The target is a DUF3783 domain-containing protein from Bacillota.

Target sequence: MAQIILTFGLGKEKIKVVRSIAQKNRIQIKEISRKDYNQKLGAIAGIQGFAKEKVIYNGPDFPLEMIVFSGIDSAQIDSFLADYKQTGAQTVPLKAIITPQNIFWTVEALFKELWKEHLHFLPE

Starting minibinder: MSPLLRRFADLLLEFRRNGASPATRRELRRLKDEIVRRGKEDPAFKKEFRAVRRRHGFNIGPFDGL

Computed backbone of the complex, before any changes:
């Protein structure tokens, strides 16, 4: 499975940081545009057996930034997170790993799930 | 799997299916804080957490720094 970091709506400073870390580690990065938010995660990650739908997403933009890791193991994810933290850049609020279950979800479905989690995990 | 991580995973799955009462939200936050604290101090627990993280696909942002 190809190692790729998918980004969704990151601000310019955060995308610069993510690109730098990805390039250092020879991990592919792909910025996913709003018109692809109806696509399955497997399709946008380029996973065998998934094809993109021709219909584009016409719904609202996402109110929060999101990163999704595909084909990247736990040690690599921890290294990415540590490197990101060392830059001092503001945290990306939504981050998830592609799993055997969510690979079939649309980007929008994943976003909505992570958003619910984010709202309910807010610090006291 | 440690009882802490089992409880977190069970409650998270319930939350995904049924939403969260204020009590469930508070308990999830409490569990999150305890997971972060223990993961910083116990490498075996951190390894266990990584397996849970990979299996369940939840938002890992609250666990930044672990």
């Amino acid at each position: 499975m190809a190692q790729i970091i998918l980004t969704f709506g990151l601000g310019k400073e955060k995308i610069k940081v993510v690109r730098s870390i990805a390039q250092k580690n020879r991990i592919q990065i792909k910025e996913i545009s709003r018109k692809d938010y109806n696509q399955k995660l497997g399709a946008i990650a380029g996973i065998q057996g998934f094809a993109k739908e021709k219909v584009i997403y016409n719904g609202p933009d996402f109110p929060l930034e999101m990163i999704v890791f595909s084909g990247i193991d736990s040690a690599q994810i921890d290294s990415f997170l540590a490197d990101y933290k060392q830059t001092g850049a503001q945290t990306v609020p939504l981050k998830a790993i592609i799993t055997p279950q969510n690979i079939f979800w649309t980007v929008e479905a994943l976003f909505k799930e992570l958003w619910k989690e984010h709202l309910h995990f807010l610090p006291e | 799997m440690s009882p802490l991580l089992r409880r977190f995973a069970d409650l998270l799955l319930e939350f995904r299916r049924n939403g969260a009462s204020p009590a469930t939200r508070r308990e999830l936050r409490r569990l999150k804080d305890e997971i972060v604290r223990r993961g910083k101090e116990d490498p075996a627990f951190k390894k266990e957490f990584r397996a849970v993280r990979r299996r369940h696909g939840f938002n890992i942002g609250p666990f930044d720094g672990l």

All structures here are computed models, so every effect on binding is a prediction rather than a measurement.

What does Phe15Tyr/Asn59Tyr do to the starting binder, our first reference? Its Phe15 rests against target Lys116, Glu117 and His120, while its Asn59 hydrogen-bonds to the target backbone at Pro93 and Lys95. Predicted binding is much weaker. No reliable binding pose emerges, so the loss of those hydrogen bonds is only a plausible cause.

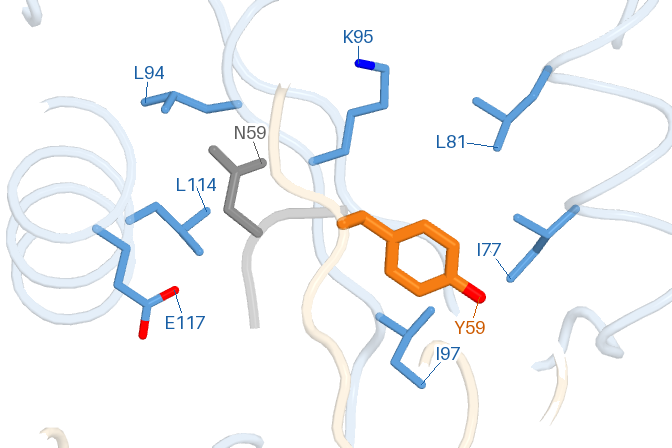
Asn59Tyr, with the old side chain gray, the new one orange, and target residues including Leu94, Lys95 and Glu117 blue. Each close-up shows one of several predicted models, with close polar atoms joined by dashes; only those that persist from model to model count as bonds in the text.

How about Gly57Thr/Phe58His, in a binder loop that only grazes target residues such as Ala96 and Leu114? The pair is expected to hurt. Binder His58 reaches target Trp105 and Glu113, but the binder's first helix loses packing on Glu113, Lys116 and Phe121, which may outweigh the gain.

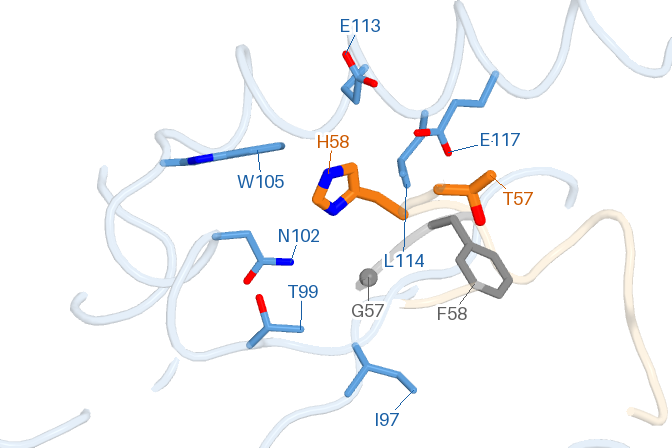
Gly57Thr/Phe58His near target Trp105, Glu113 and Glu117.

What happens with Asn59Ile alone, at the residue that bonds to the backbone of target Pro93 and Lys95? Predicted binding is far weaker, and the complex cannot be modeled with confidence. Isoleucine is similar in size but lacks the amide, suggesting that hydrogen bonding matters here.

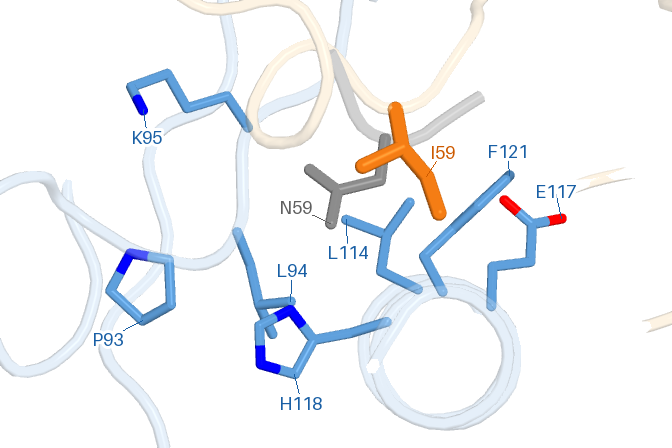
Asn59Ile with target Pro93, Leu94 and Lys95.

What of Arg54Asp/Gly57Ile, where both original residues merely brush target Ile97 and Thr99? This variant is expected to hurt badly, and its placement is uncertain. Aspartate might be repelled by target Asp78, or isoleucine might strain the binder's turn, but no contacts confirm either idea.

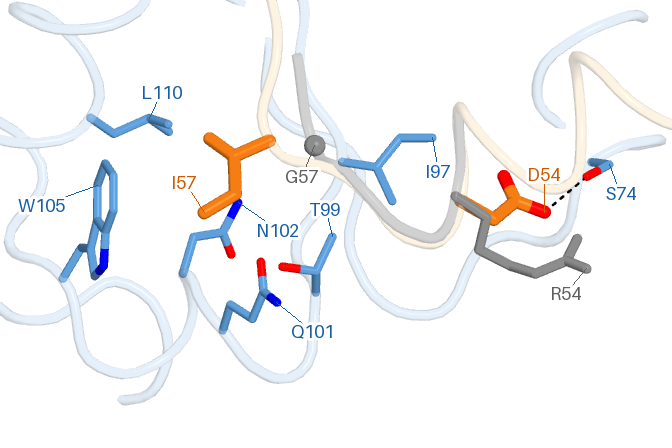
Arg54Asp/Gly57Ile near target Ser74, Ile97 and Thr99.

Binder Ile60 lies against target Phe69 and pairs, backbone to backbone, with target Lys95. What follows from Ile60Asn? Much weaker predicted binding, without a dependable pose. Asparagine could still supply the backbone bond, so the likely problem is a polar side chain on a hydrophobic patch.

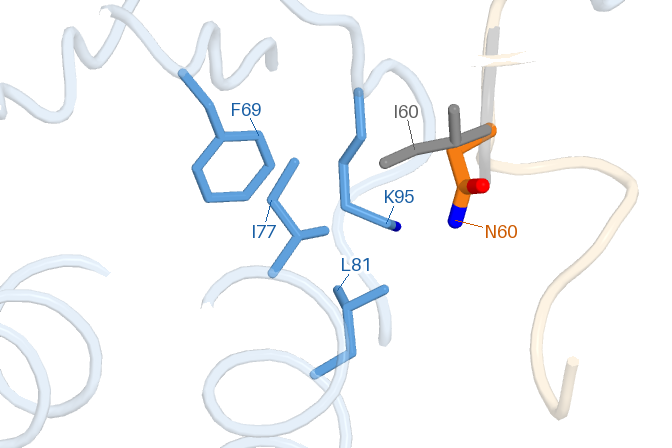
Ile60Asn with target Phe69, Ile77, Leu81 and Lys95.

Next door, binder Gly61 hardly meets target Lys95. How does Gly61Val fare? It is expected to hurt greatly, and no convincing complex forms. Glycine may permit a backbone shape or a close approach that valine cannot.

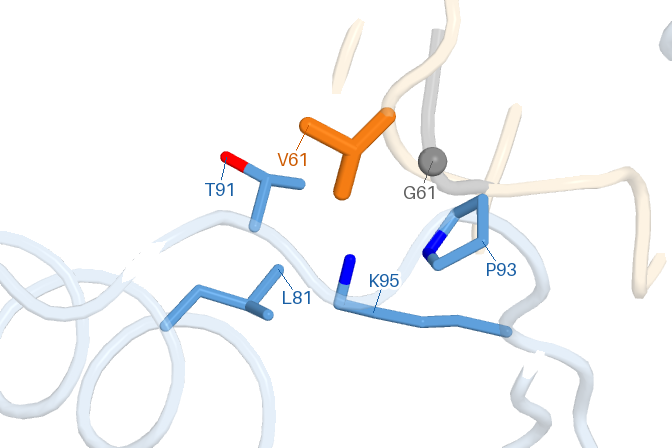
Gly61Val near target Leu81, Pro93 and Lys95.

And Pro62Leu/Gly65Glu, at binder loop positions with no lasting target contact? Predicted binding is stronger, and this variant becomes the reference. Binder Leu62 now packs against target Phe121, as does binder Lys32, whereas Glu65 only skims target Lys85. Covering the aromatic ring seems the likelier benefit, though neither mutation is tested alone.

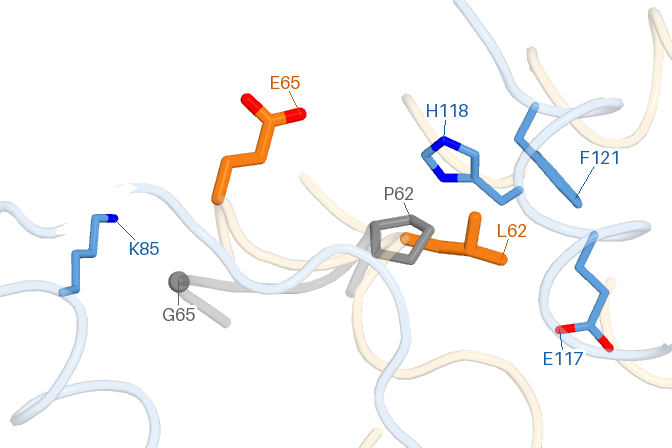
Pro62Leu/Gly65Glu with target Lys85, Glu117 and Phe121.

What would you expect from Phe15Tyr/Arg50Lys? Binder Phe15 sits on target Lys116, Glu117 and His120, while binder Arg50 touches target Ser74 and forms a salt bridge with Asp78. Predicted binding is weaker. The tyrosine adds hydrogen bonds and the lysine keeps the bridge, but binder positions 50 and 53 lose contacts with target Ser74. That loss, or the cost of stripping water from the hydroxyl, could be responsible.

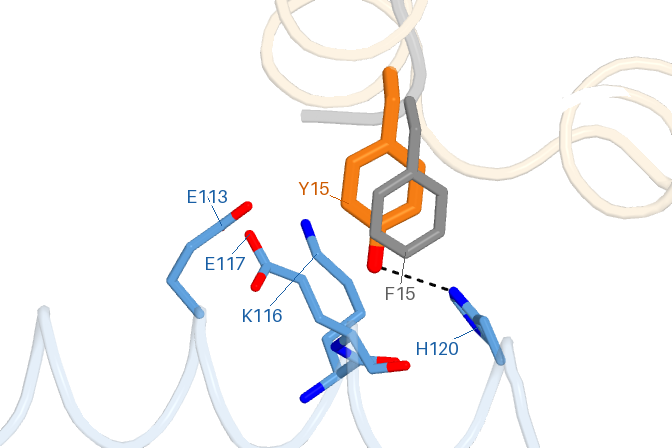
Phe15Tyr with target Lys116, Glu117 and His120.

Binder Ala20 has no regular partner, and binder Leu62 covers target Phe121. Where does Ala20Met/Leu62Phe lead? To weaker predicted binding. The methionine reaches target His120 and the phenylalanine spans target Glu117, His118 and Phe121, yet binder Phe8 and Lys32 come away from Phe121. The larger ring may displace its neighbors.

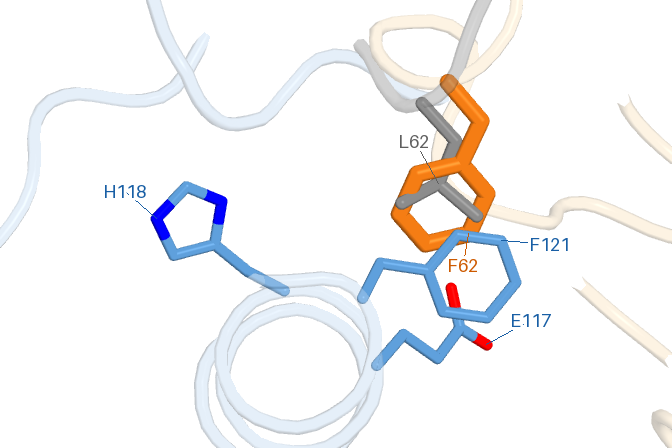
Leu62Phe with target Glu117, His118 and Phe121.

How does Leu12Met change things, where the binder's first helix leans on target Glu117? It is expected to help, and it joins the reference. Methionine keeps that contact and also reaches target Phe121, while binder Arg16 gains packing on target Trp105 but gives up its salt bridge to Glu117. A flexible, unbranched side chain probably fits this surface better.

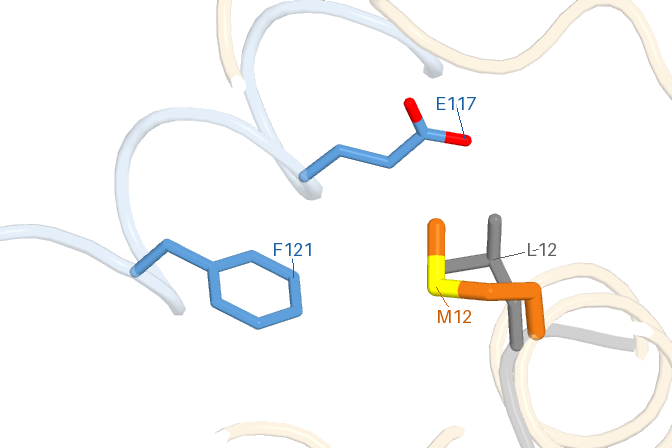
Leu12Met with target Glu117 and Phe121.

Now take Met12Tyr/Asn59His, with the methionine on target Glu117 and Phe121 and the asparagine bonded to the target backbone. Which way does it go? Predicted binding is much weaker. Both new residues hydrogen-bond to target Glu117, but the tyrosine misses Phe121 and the histidine lacks the bonds to Pro93 and Lys95. This fits a need for asparagine, although both mutations may contribute.

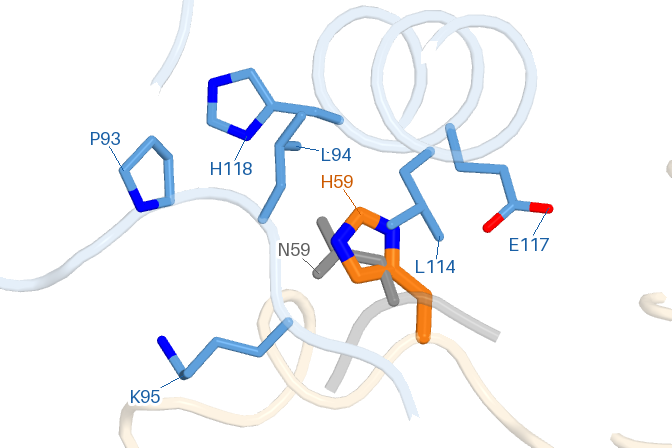
Asn59His with target Pro93, Lys95, Glu117 and His118.

Does Arg55His/His56Tyr matter, when these residues of the binder's third helix only graze the target around Thr99? The change is expected to hurt. The new histidine stays marginal, the tyrosine finds no stable partner, and the contacts offer no clear explanation.

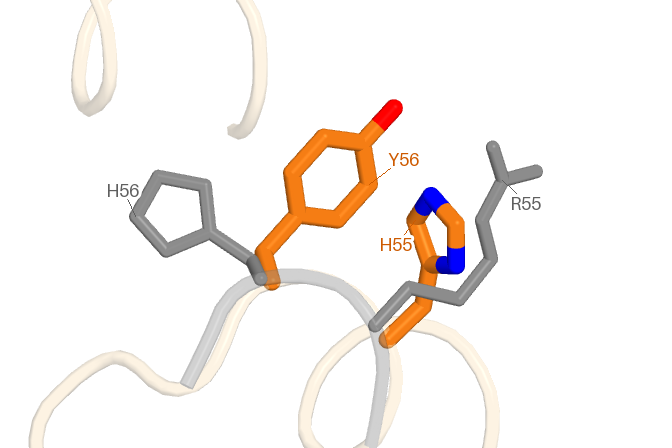
Arg55His/His56Tyr, with no target residue close enough to draw.

What about Phe15Tyr/Gly61Leu, replacing the ring on target Lys116, Glu117 and His120 and the glycine skimming target Pro93 and Lys95? Predicted binding is far weaker. The tyrosine keeps the packing and the leucine reaches target Leu81 and Lys95, but binder Arg53 loses its salt bridge to target Asp78. Given the Gly61Val result, bulk at this loop position may be shifting the binder.

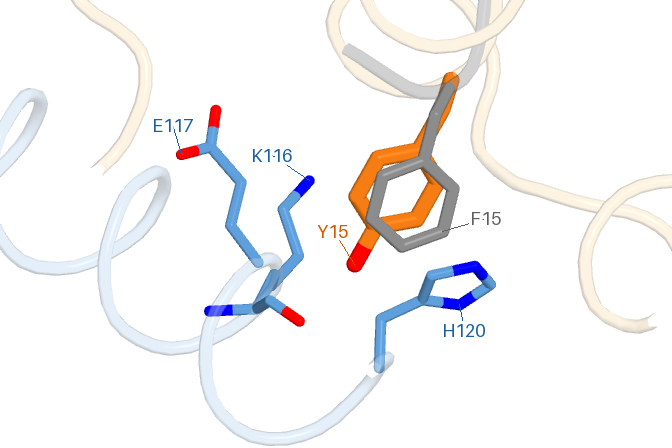
Phe15Tyr beside target Lys116, Glu117 and His120.

Binder Arg16 lies on target Trp105 and pairs with Glu113, while binder Lys32 touches target Phe121. What comes of Arg16Ile/Lys32Phe? It is expected to hurt severely, leaving no trustworthy pose. Removing the salt bridge is one possible cause, and crowding around Phe121 is another.

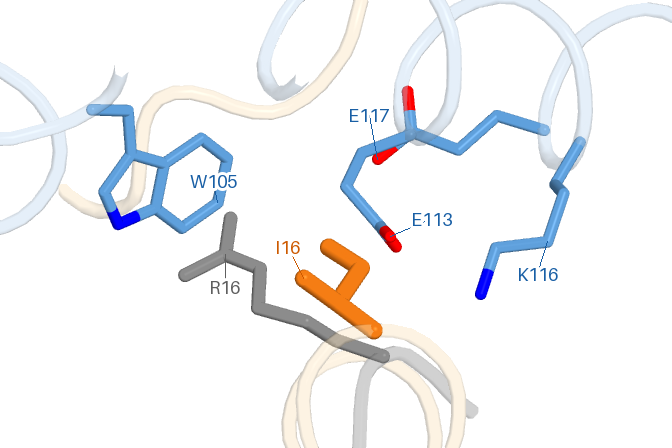
Arg16Ile with target Trp105 and Glu113.

How will Arg25Leu/Gly61Phe do, given that the arginine holds target His120 and the glycine lightly meets target Pro93 and Lys95? Predicted binding is much weaker, with no well-defined complex. This again fits a need for glycine, though losing the arginine could also count.

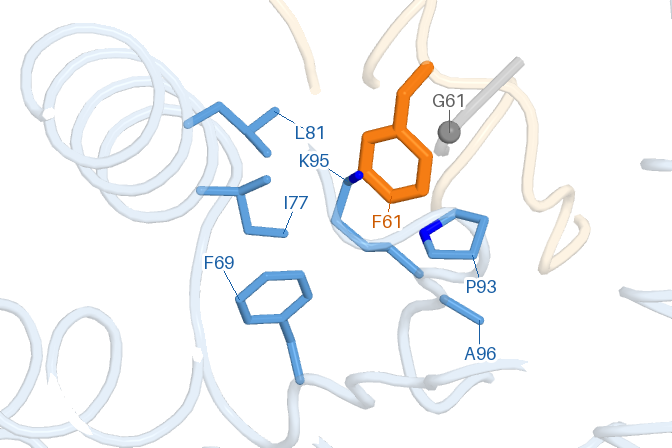
Gly61Phe laid onto the earlier design's pose, near target Phe69, Leu81 and Lys95.

Neither Ala20 in a binder loop nor Gly39 in its second helix stays in contact with the target. What does Ala20Ser/Gly39Ala bring? Stronger predicted binding, and both mutations enter the reference. The serine hydrogen-bonds to target His120, and binder Arg29 gains a salt bridge to target Glu124. The new alanine has no steady partner but may stabilize its helix, so the credit cannot be assigned.

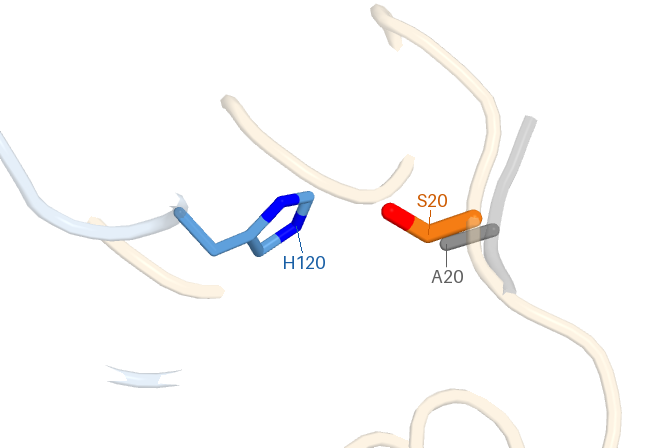
Ala20Ser with target His120.

What is the effect of Lys46His/Arg54Ile, where the lysine brushes target Asp78 and the arginine bonds to the backbone of target Ile72? Predicted binding is weaker. The histidine has no lasting contact, and the isoleucine settles against target Ser74, Ile77 and Ile97. That packing apparently does not repay the lost hydrogen bonds, which include binder Ser20's to target His120.

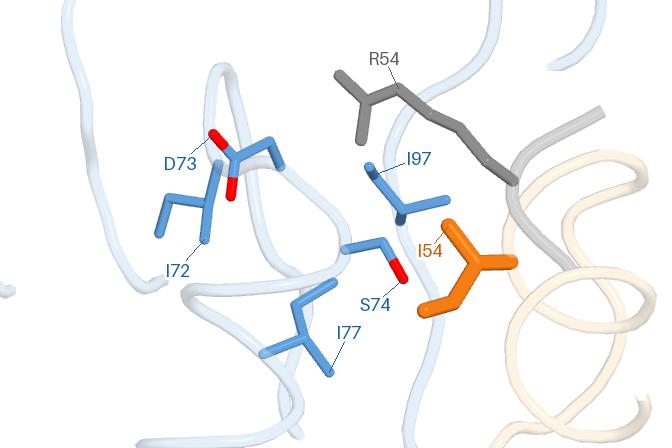
Arg54Ile with target Ile72, Ser74, Ile77 and Ile97.

Binder Ile60 contacts target Phe69, Lys95, Ala96 and Ile97, and binder Asp64 forms a salt bridge with that lysine. How does Ile60Val/Asp64Tyr compare? It is expected to hurt a great deal. The shorter valine misses Phe69 and Ala96, and the tyrosine makes no persistent contact. Lost packing and lost charge pairing may both contribute.

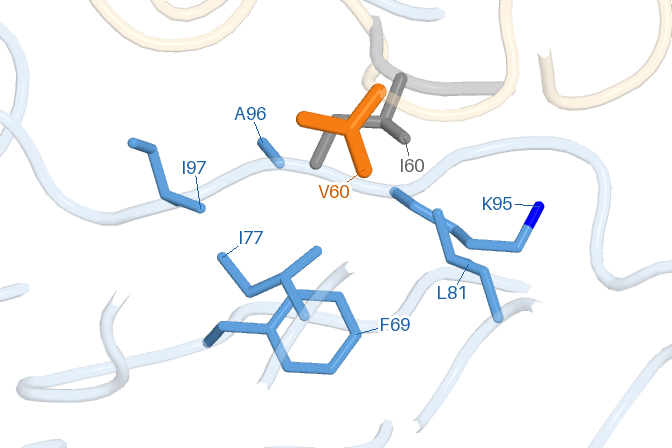
Ile60Val with target Phe69, Lys95, Ala96 and Ile97.

And Arg16Asn/Leu62Phe, with the arginine on target Trp105 and Glu113 and the leucine on target Glu117 and Phe121? Predicted binding is far weaker. The phenylalanine keeps the leucine's partners, while the asparagine hydrogen-bonds to Glu113 and Glu117 but loses the salt bridge and the Trp105 contact. A short, neutral amide is probably a poor substitute for arginine, though the ring may share the blame.

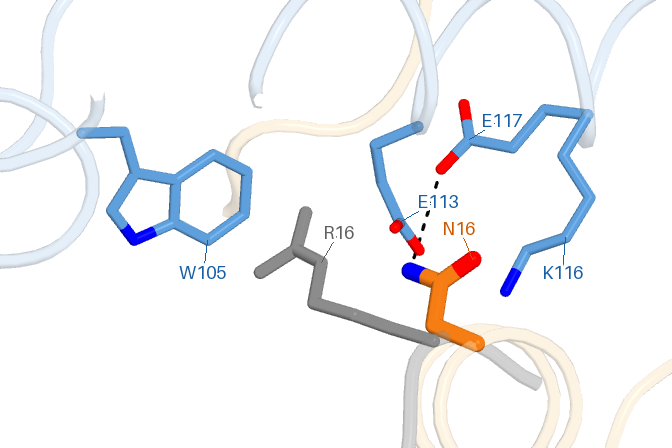
Arg16Asn with target Trp105, Glu113 and Glu117.

The best design overall carries Leu12Met/Ala20Ser/Gly39Ala/Pro62Leu/Gly65Glu, and its predicted binding is much stronger than that of the starting binder.

Final sequence: MSPLLRRFADLMLEFRRNGSSPATRRELRRLKDEIVRRAKEDPAFKKEFRAVRRRHGFNIGLFDEL

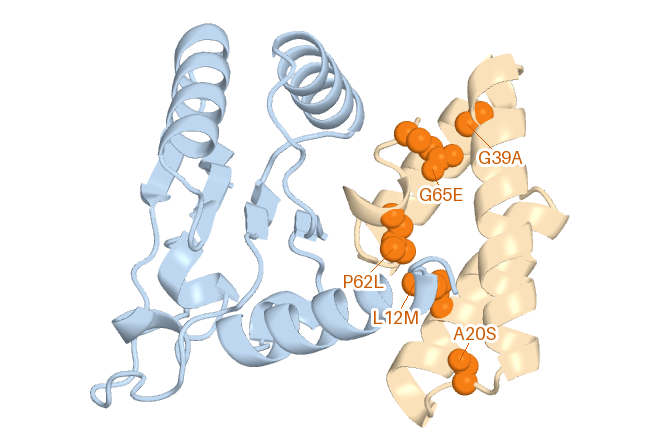
The final complex, with the target pale blue, the binder pale orange, and side chains that differ from the start as orange spheres.

So what does this target want? The predictions favor a binder loop fitted closely to the target strand around Lys95. In that loop, Asn59 offers an amide to the target backbone, Ile60 covers the hydrophobic patch at target Phe69, and Gly61 stays small. Single mutations support each of these, while the case for an acidic binder Asp64 opposite target Lys95 rests on a paired change.

Along the target's C-terminal helix, the models favor flexible nonpolar side chains, binder Met12 and Leu62, around target Phe121. They also favor keeping binder Phe15 and a small hydrogen-bonding Ser20 beside target His120. Arginines suit the polar contacts, with binder Arg16 at target Glu113, Arg29 at Glu124, Arg50 and Arg53 at Asp78, and Arg54 at the Ile72 backbone.

The predictions argue against replacing binder Asn59, making position 60 polar or enlarging position 61. Less directly, they disfavor tyrosine at 15, phenylalanine at 62 and the loss of Arg16. An added contact is often not expected to help when it costs the binder contacts it already has.